# Refining a minibinder against an NTF2-related export protein

The target was an NTF2-related export protein from the duckweed Spirodela intermedia, possibly a single domain of it. The binding site lay along its N-terminal helix and a neighbouring stretch of strand and loop.

Target sequence: MDVAAAEERRWEAVAMAFVEHYYHLLDTSSPSLAGLYDSTSLLSFEGQPEFGAEAIARRLAAAPPFDRYRHRVSTVDCQPSPPTGGILVFVSGSLELPGEEHRSASPIAINGGLSSLSLQMFQLVPTPQGGFVVQNDIFRRLYT

Starting binder, 75 residues: MREIEIEKFSEDPKGGAFRPQFVVVEIDSEEEAEEVIEELREKLEKEGRKYRLSYFFRVDKNGNLYLFVSIFPEN

Every structure and every effect on binding described here came from a model's predictions and its assessment of the interface, not from measurement.

The binder laid three strands across the target helix, from Arg9 to His21, while a binder loop reached toward target Phe132. Each step made substitutions in the incumbent, the best design up to that point, and was judged against it.

## Step 1: E7Q/S10A

E7Q/S10A ranked lower than the starting design. In the binder loop, Glu7 had formed a salt bridge with target Arg10, and Ser10 a hydrogen bond to the backbone of target Gln129. Glutamine lacks the charge and alanine the hydroxyl, and both only grazed the target. Whether either lost bond caused the decline was unclear.

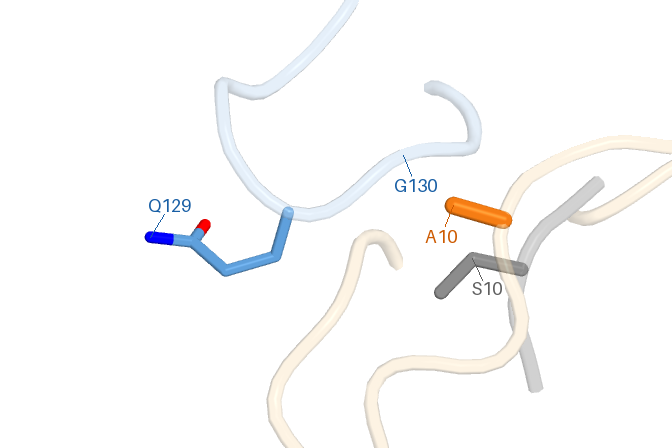
S10A beside target Gln129 and Gly130, with the old side chain gray, the new one orange and target residues blue. In every panel, a dashed line is a polar contact in that particular model; some don't hold up in repeat predictions, and the text doesn't count them.

## Step 2: R58I/F72N

Predicted binding was far weaker with R58I/F72N. On the binder's second strand, Arg58 had made a salt bridge with target Glu12; on its third, Phe72 had covered target Ala17, Glu20 and His21. The model could not place the variant reliably, perhaps because a charge pair and an aromatic surface disappeared together.

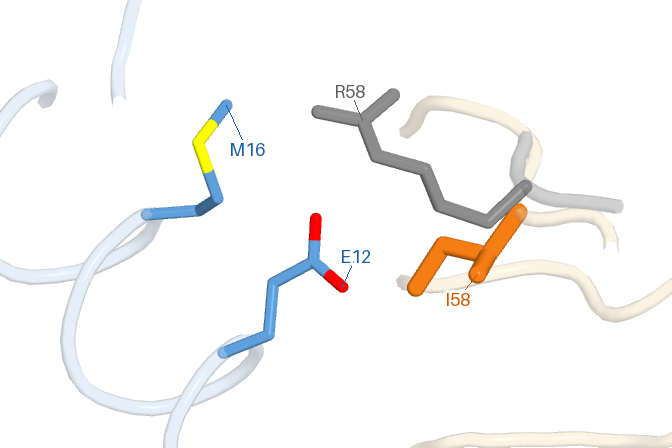
R58I near target Glu12 and Met16, with the variant laid onto the incumbent's pose.

## Step 3: A17L/R52N

A17L/R52N was much less likely to bind, by the model. Binder Ala17 had rested against target Phe132, and binder Arg52 had paired with target Glu20. No dependable arrangement emerged. Leucine may have crowded the loop, or the short, neutral asparagine may have left the target's glutamate without a partner.

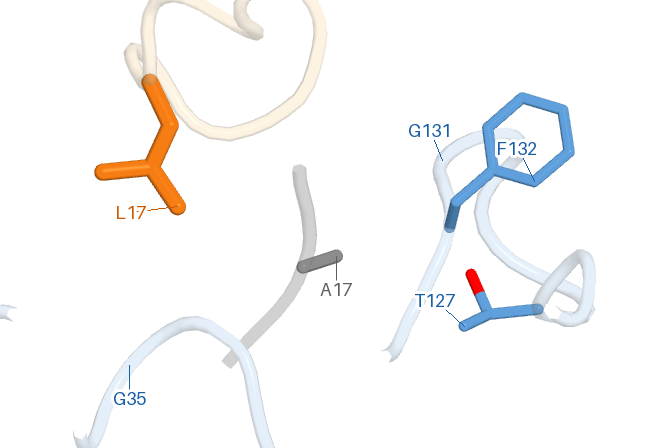
A17L superimposed on the incumbent's pose, near target Gly35, Gly131 and Phe132.

## Step 4: F9Q/P20L

The loop substitutions F9Q/P20L ranked far lower. Binder Phe9 and Pro20 had both lain against target Val14 and Phe132, and the variant's position was uncertain. A polar amide is a poor match for such a hydrophobic patch, and replacing proline frees the backbone, so either change could have unsettled the loop.

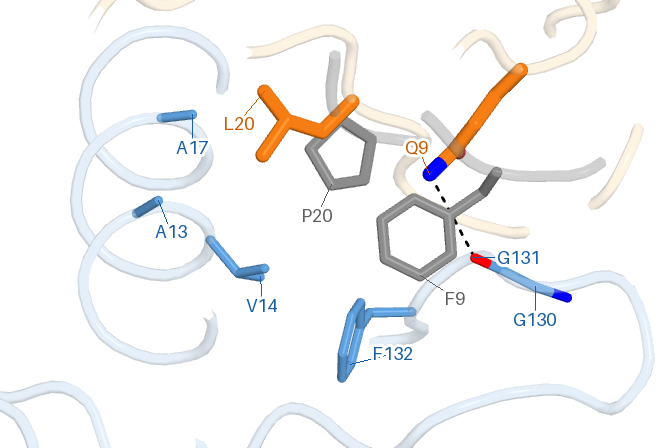
P20L and F9Q with target residues including Val14 and Phe132.

## Step 5: F9V/Y66Q

F9V/Y66Q was predicted to bind much more weakly. Binder Val9 still met target Phe132 but no longer reached Val14. Binder Tyr66 had packed against and hydrogen-bonded to target Arg9, which Gln66 scarcely brushed. The loosening appeared to spread, as binder Pro20 parted from target Phe132 and binder Phe22 from target Val14.

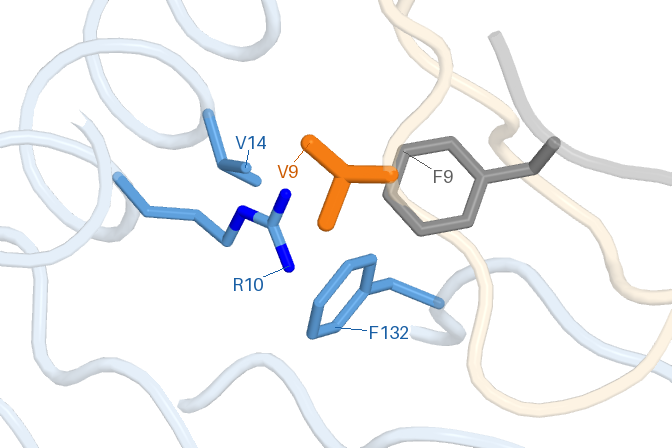
F9V near target Arg10, Val14 and Phe132, with the old binder laid onto the new pose.

## Step 6: G16D/Y66W

G16D/Y66W was far inferior by the score. Binder Gly16 had lightly touched target Gly35, Leu36 and Tyr37, whereas aspartate skimmed only Gly35. Binder Trp66 lay against target Arg9 without tyrosine's hydrogen bond. The larger ring may have fitted poorly, or the loop may have needed glycine's flexibility.

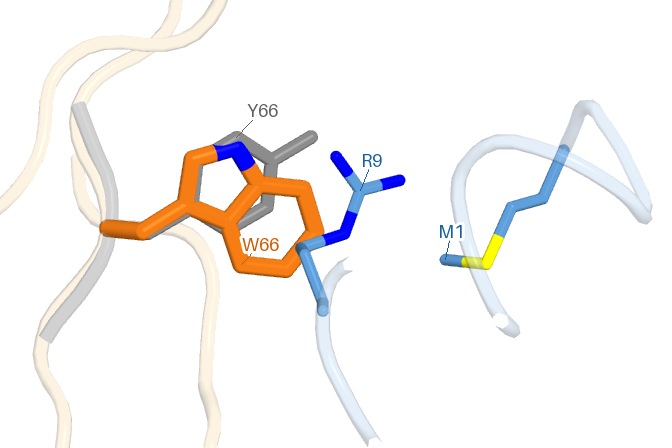
Y66W beside target Met1 and Arg9.

## Step 7: F9W/P13E

With F9W/P13E, predicted binding was about the same. Binder Trp9 preserved the contacts with target Val14 and Phe132 and added Arg10 and Gly130. Binder position 13 had no lasting contact as either proline or glutamate. There was evidently room for a bigger ring, but the pair offered no clear gain and was not kept.

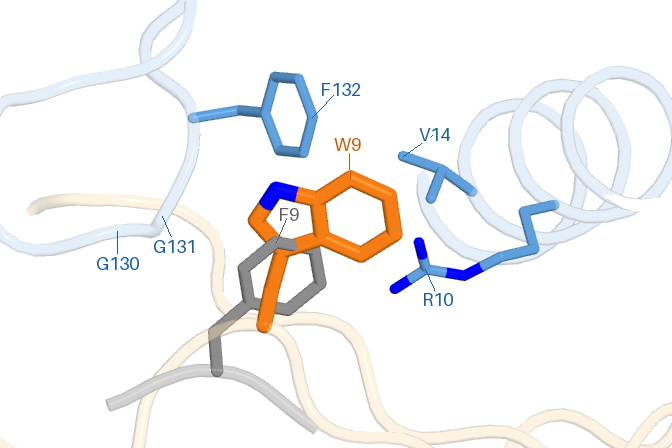
F9W among target Arg10, Val14, Gly130 and Phe132.

## Step 8: A17G/F22W

A17G/F22W ranked far lower. Binder Gly17 traded alanine's contact with target Phe132 for a backbone hydrogen bond to Gly35. On the binder's first strand, Trp22 retained phenylalanine's contacts with target Ala13 and Val14 and added Arg10. Binder Arg19 also gained a hydrogen bond to the backbone of target Gln129. These mostly added contacts did not explain the drop.

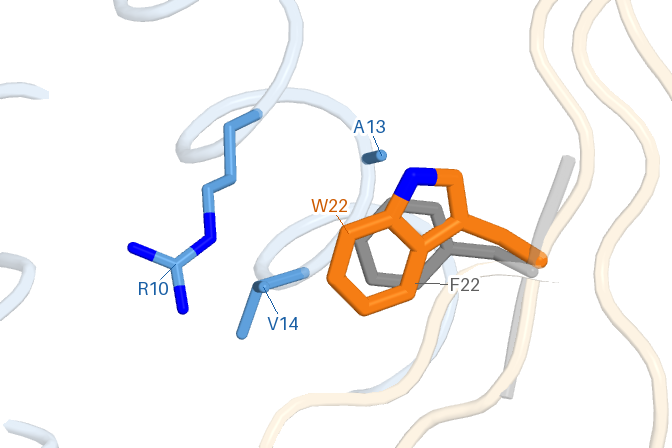
F22W against target Arg10, Ala13 and Val14.

## Step 9: E7L/F22L

The model judged E7L/F22L less likely to bind. Binder Leu7 lost the salt bridge to target Arg10, while Leu22 still touched target Ala13 and Val14. Elsewhere, binder Pro20 lost contact with target Phe132 and binder Val24 with target Arg9, hinting that the Phe22 ring helped seat its neighbours.

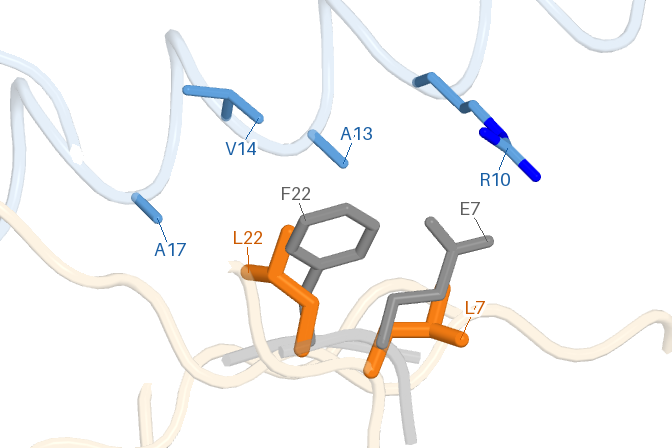
F22L and E7L with target Arg10, Ala13, Val14 and Ala17.

## Step 10: Y66D/S70N

Y66D/S70N, both on the third strand, gave much weaker predicted binding. Binder Asp66 formed a salt bridge with target Arg9, and Asn70 touched target Ala17 as serine had. An exposed charge pair may have been poor compensation for a ring, and burying an amide beside a methyl group can be costly.

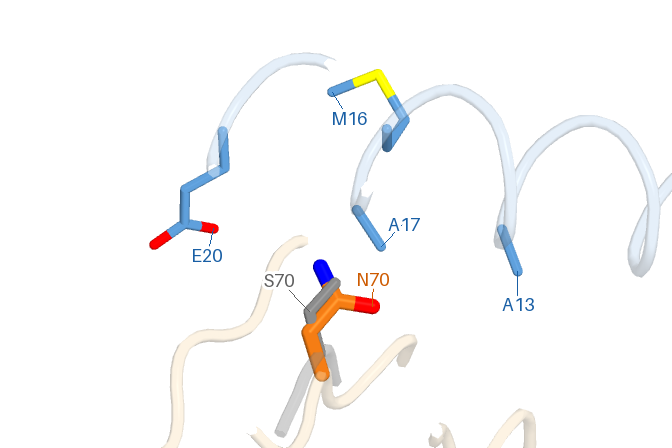
S70N facing target Ala13, Met16, Ala17 and Glu20.

## Step 11: R58Q/S70M

By the score, R58Q/S70M was far inferior. Binder Arg58 had paired with target Glu12 and binder Ser70 had touched target Ala17, but the variant could not be placed with confidence. Both replacements of Arg58 had now accompanied large drops, suggesting that its charge mattered, although neither was tested alone.

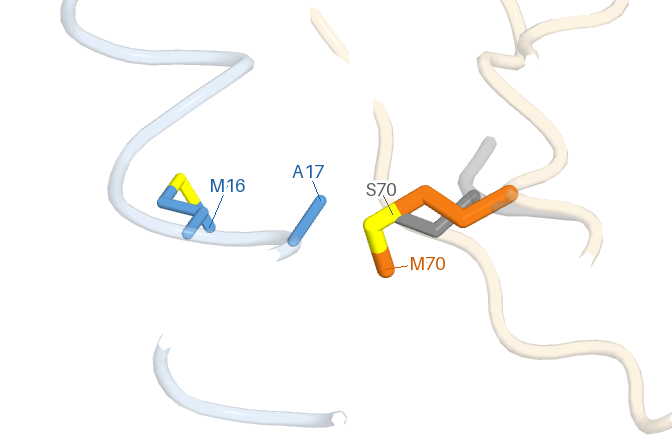
S70M beside target Met16 and Ala17.

## Step 12: F9Y/S70L

F9Y/S70L was predicted to bind more tightly and became the incumbent. Binder Tyr9 held on to target Val14 and Phe132 and also reached Gly130. Binder Leu70 spanned target Met16 and Ala17, where serine had met only the alanine. Leucine plausibly suited this nonpolar face of the helix, though the gain could have come from either substitution.

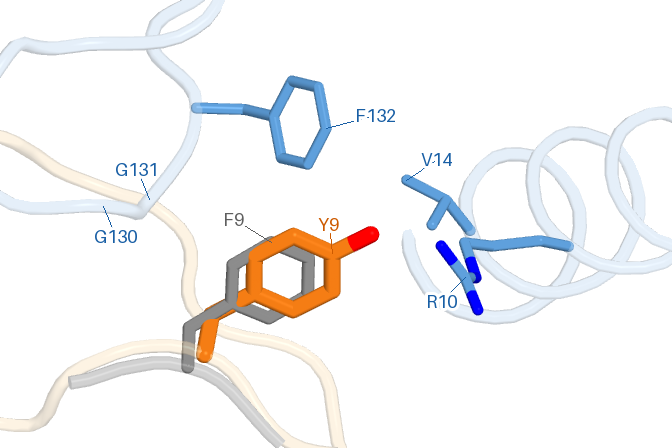
F9Y among target Arg10, Val14, Gly130 and Phe132.

## Step 13: S10G/V24I

Added to F9Y/S70L, S10G/V24I ranked higher and was carried forward too. Binder Val24 had touched only target Arg9; isoleucine, one carbon larger, also reached Arg10 and Ala13. Binder Gly10 gave up the hydrogen bond to target Gln129, and binder Tyr9 lost its contact with target Gly130. Broader packing on the helix, or a more flexible loop, may have outweighed those losses.

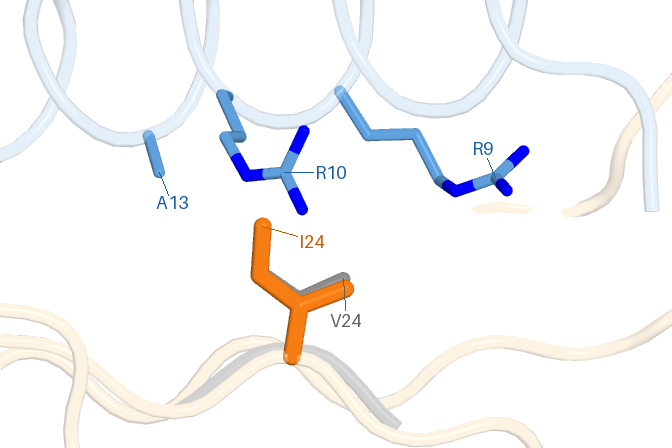
V24I against target Arg9, Arg10 and Ala13.

## Step 14: Y9S/F72Q

Y9S/F72Q ranked far below the new incumbent. Binder Tyr9 had covered target Val14 and Phe132, and binder Phe72 had covered target Ala17, Glu20 and His21. With both rings replaced by smaller polar groups, the model found no convincing complex, probably because too much hydrophobic surface was gone.

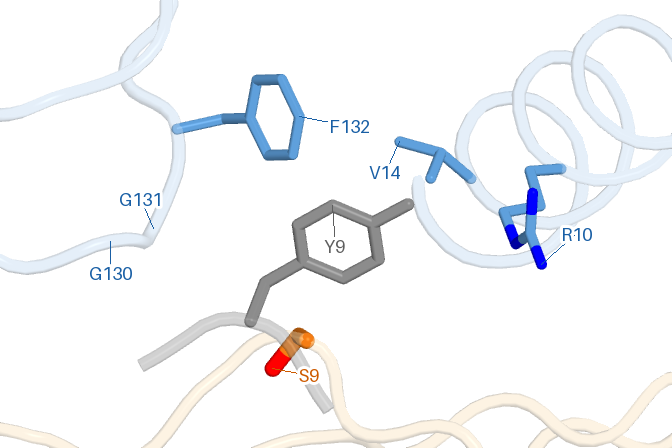
Y9S overlaid on the incumbent's pose, near target Arg10, Val14 and Phe132.

## Step 15: A17G/E45A

A17G/E45A left predicted binding essentially unchanged, and the incumbent stayed. By now binder Ala17 touched target Gly131 and made a backbone hydrogen bond to Gly35, a bond that glycine preserved. Position 45, on the binder's helix, had no steady contact before or after. This tolerance of glycine pointed to F22W as the likelier problem in step 8, though the background differed.

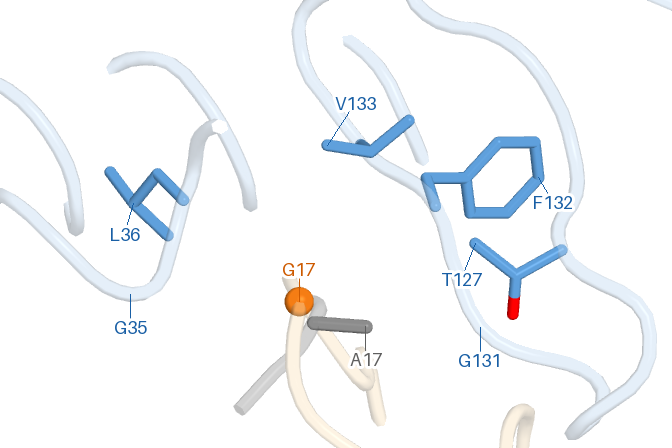
A17G with target residues including Gly35, Gly131 and Phe132.

## Step 16: F18L/I24D

F18L/I24D made binding much less likely, by the model. Binder Phe18 had nestled among the target's Ala17, Phe18, His21 and Phe132, with a backbone hydrogen bond to the last. Binder Ile24 had lain along target Arg9, Arg10 and Ala13. No reliable placement survived. Leucine may have underfilled the pocket, while aspartate, despite the nearby arginines, would supply little nonpolar packing.

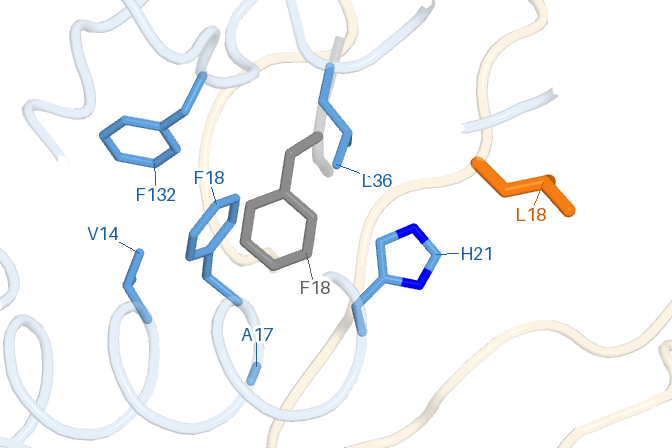
F18L laid onto the incumbent's pose, among target Ala17, Phe18, His21 and Phe132.

## Step 17: Y55H/F68Y

Y55H/F68Y ranked about level with the incumbent and was not adopted. Binder position 55 made no persistent contact in either form. Binder Tyr68 lay against target Arg9 and Ala13 just as phenylalanine had, suggesting that the ring did the work and the hydroxyl was simply accommodated.

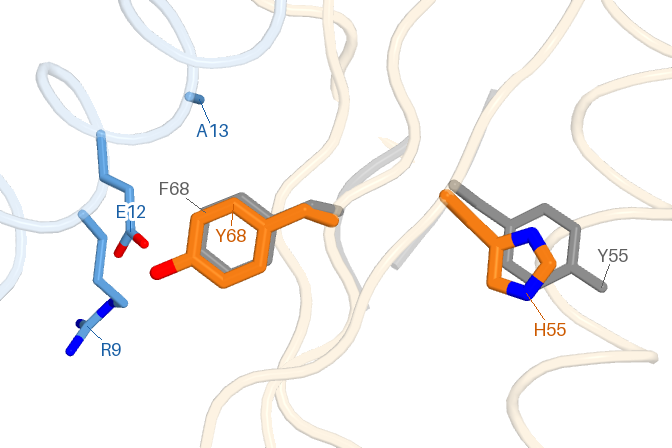
F68Y and Y55H with target Arg9, Glu12 and Ala13.

## Step 18: F18Y/F22L

Predicted binding weakened sharply with F18Y/F22L. Binder Phe18 had occupied the pocket beside target His21 and Phe132, and binder Phe22 had covered target Ala13 and Val14; the variant had no well-defined position. A hydroxyl may have been unwelcome in that pocket, but F22L had also featured in an earlier decline.

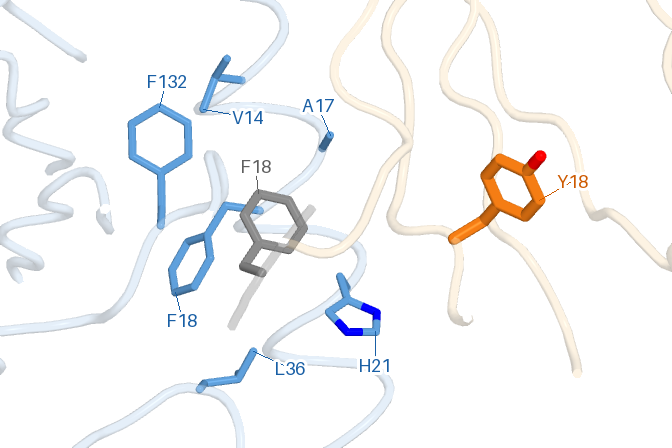
F18Y superimposed on the incumbent's pose, among target Phe18, His21, Leu36 and Phe132.

## Step 19: E7V/Y9M

E7V/Y9M was about equal by the score, leaving the incumbent in place. Binder Met9 maintained the contacts with target Val14 and Phe132, so a long nonpolar chain could apparently stand in for a ring. Binder Val7 lost the salt bridge to target Arg10, while binder Glu11 gained a backbone hydrogen bond to target Gln129. The bridge seemed dispensable in this setting.

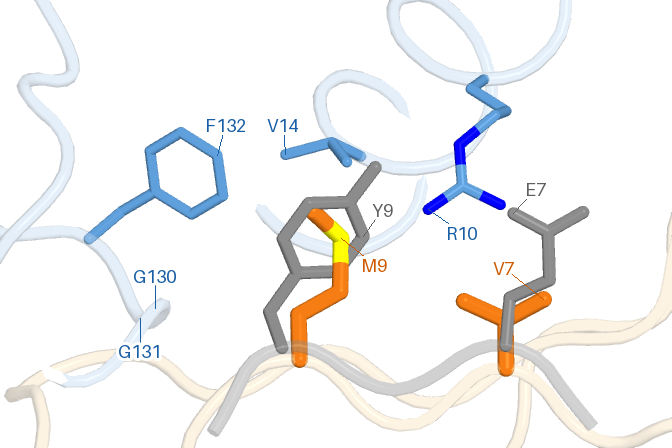
Y9M and E7V near target Arg10, Val14 and Phe132.

## The final design: F9Y/S10G/V24I/S70L

The best design overall came from step 13 and carried F9Y/S10G/V24I/S70L. It ranked far higher than the start, and its interface was predicted with confidence.

Final sequence: MREIEIEKYGEDPKGGAFRPQFVIVEIDSEEEAEEVIEELREKLEKEGRKYRLSYFFRVDKNGNLYLFVLIFPEN

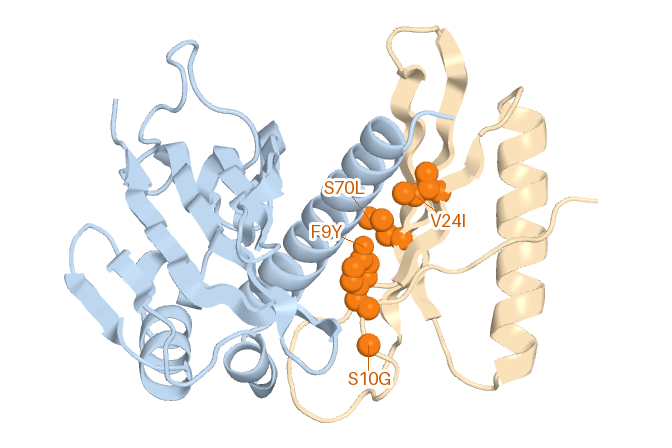
The whole final complex, with the target pale blue, the binder pale orange and side chains that differ from the start as orange spheres.

## What this target wants from a binder

The predictions favored broad hydrophobic coverage of the target helix and Phe132, although paired substitutions made each preference an inference. In the binder loop, position 9 suited a large, mostly nonpolar side chain (phenylalanine, tyrosine, tryptophan or methionine) that joined Pro20 in spanning target Val14 and Phe132. Binder position 18 did best as phenylalanine, with alanine or glycine at 17.

On the binder's strands, the favored set was Phe22, Ile24, Tyr66, phenylalanine or tyrosine at 68, Leu70 and Phe72. Alongside them, binder Arg52 and Arg58 matched the negative charges of target Glu20 and Glu12.

The predictions argued against removing those arginines, resizing the rings at binder positions 18, 22 and 66, or putting small or polar side chains at 9 and 72 or a charge at 24. Polar contacts from binder positions 7 and 10 were more negotiable, and an added contact or salt bridge did not by itself mean stronger predicted binding.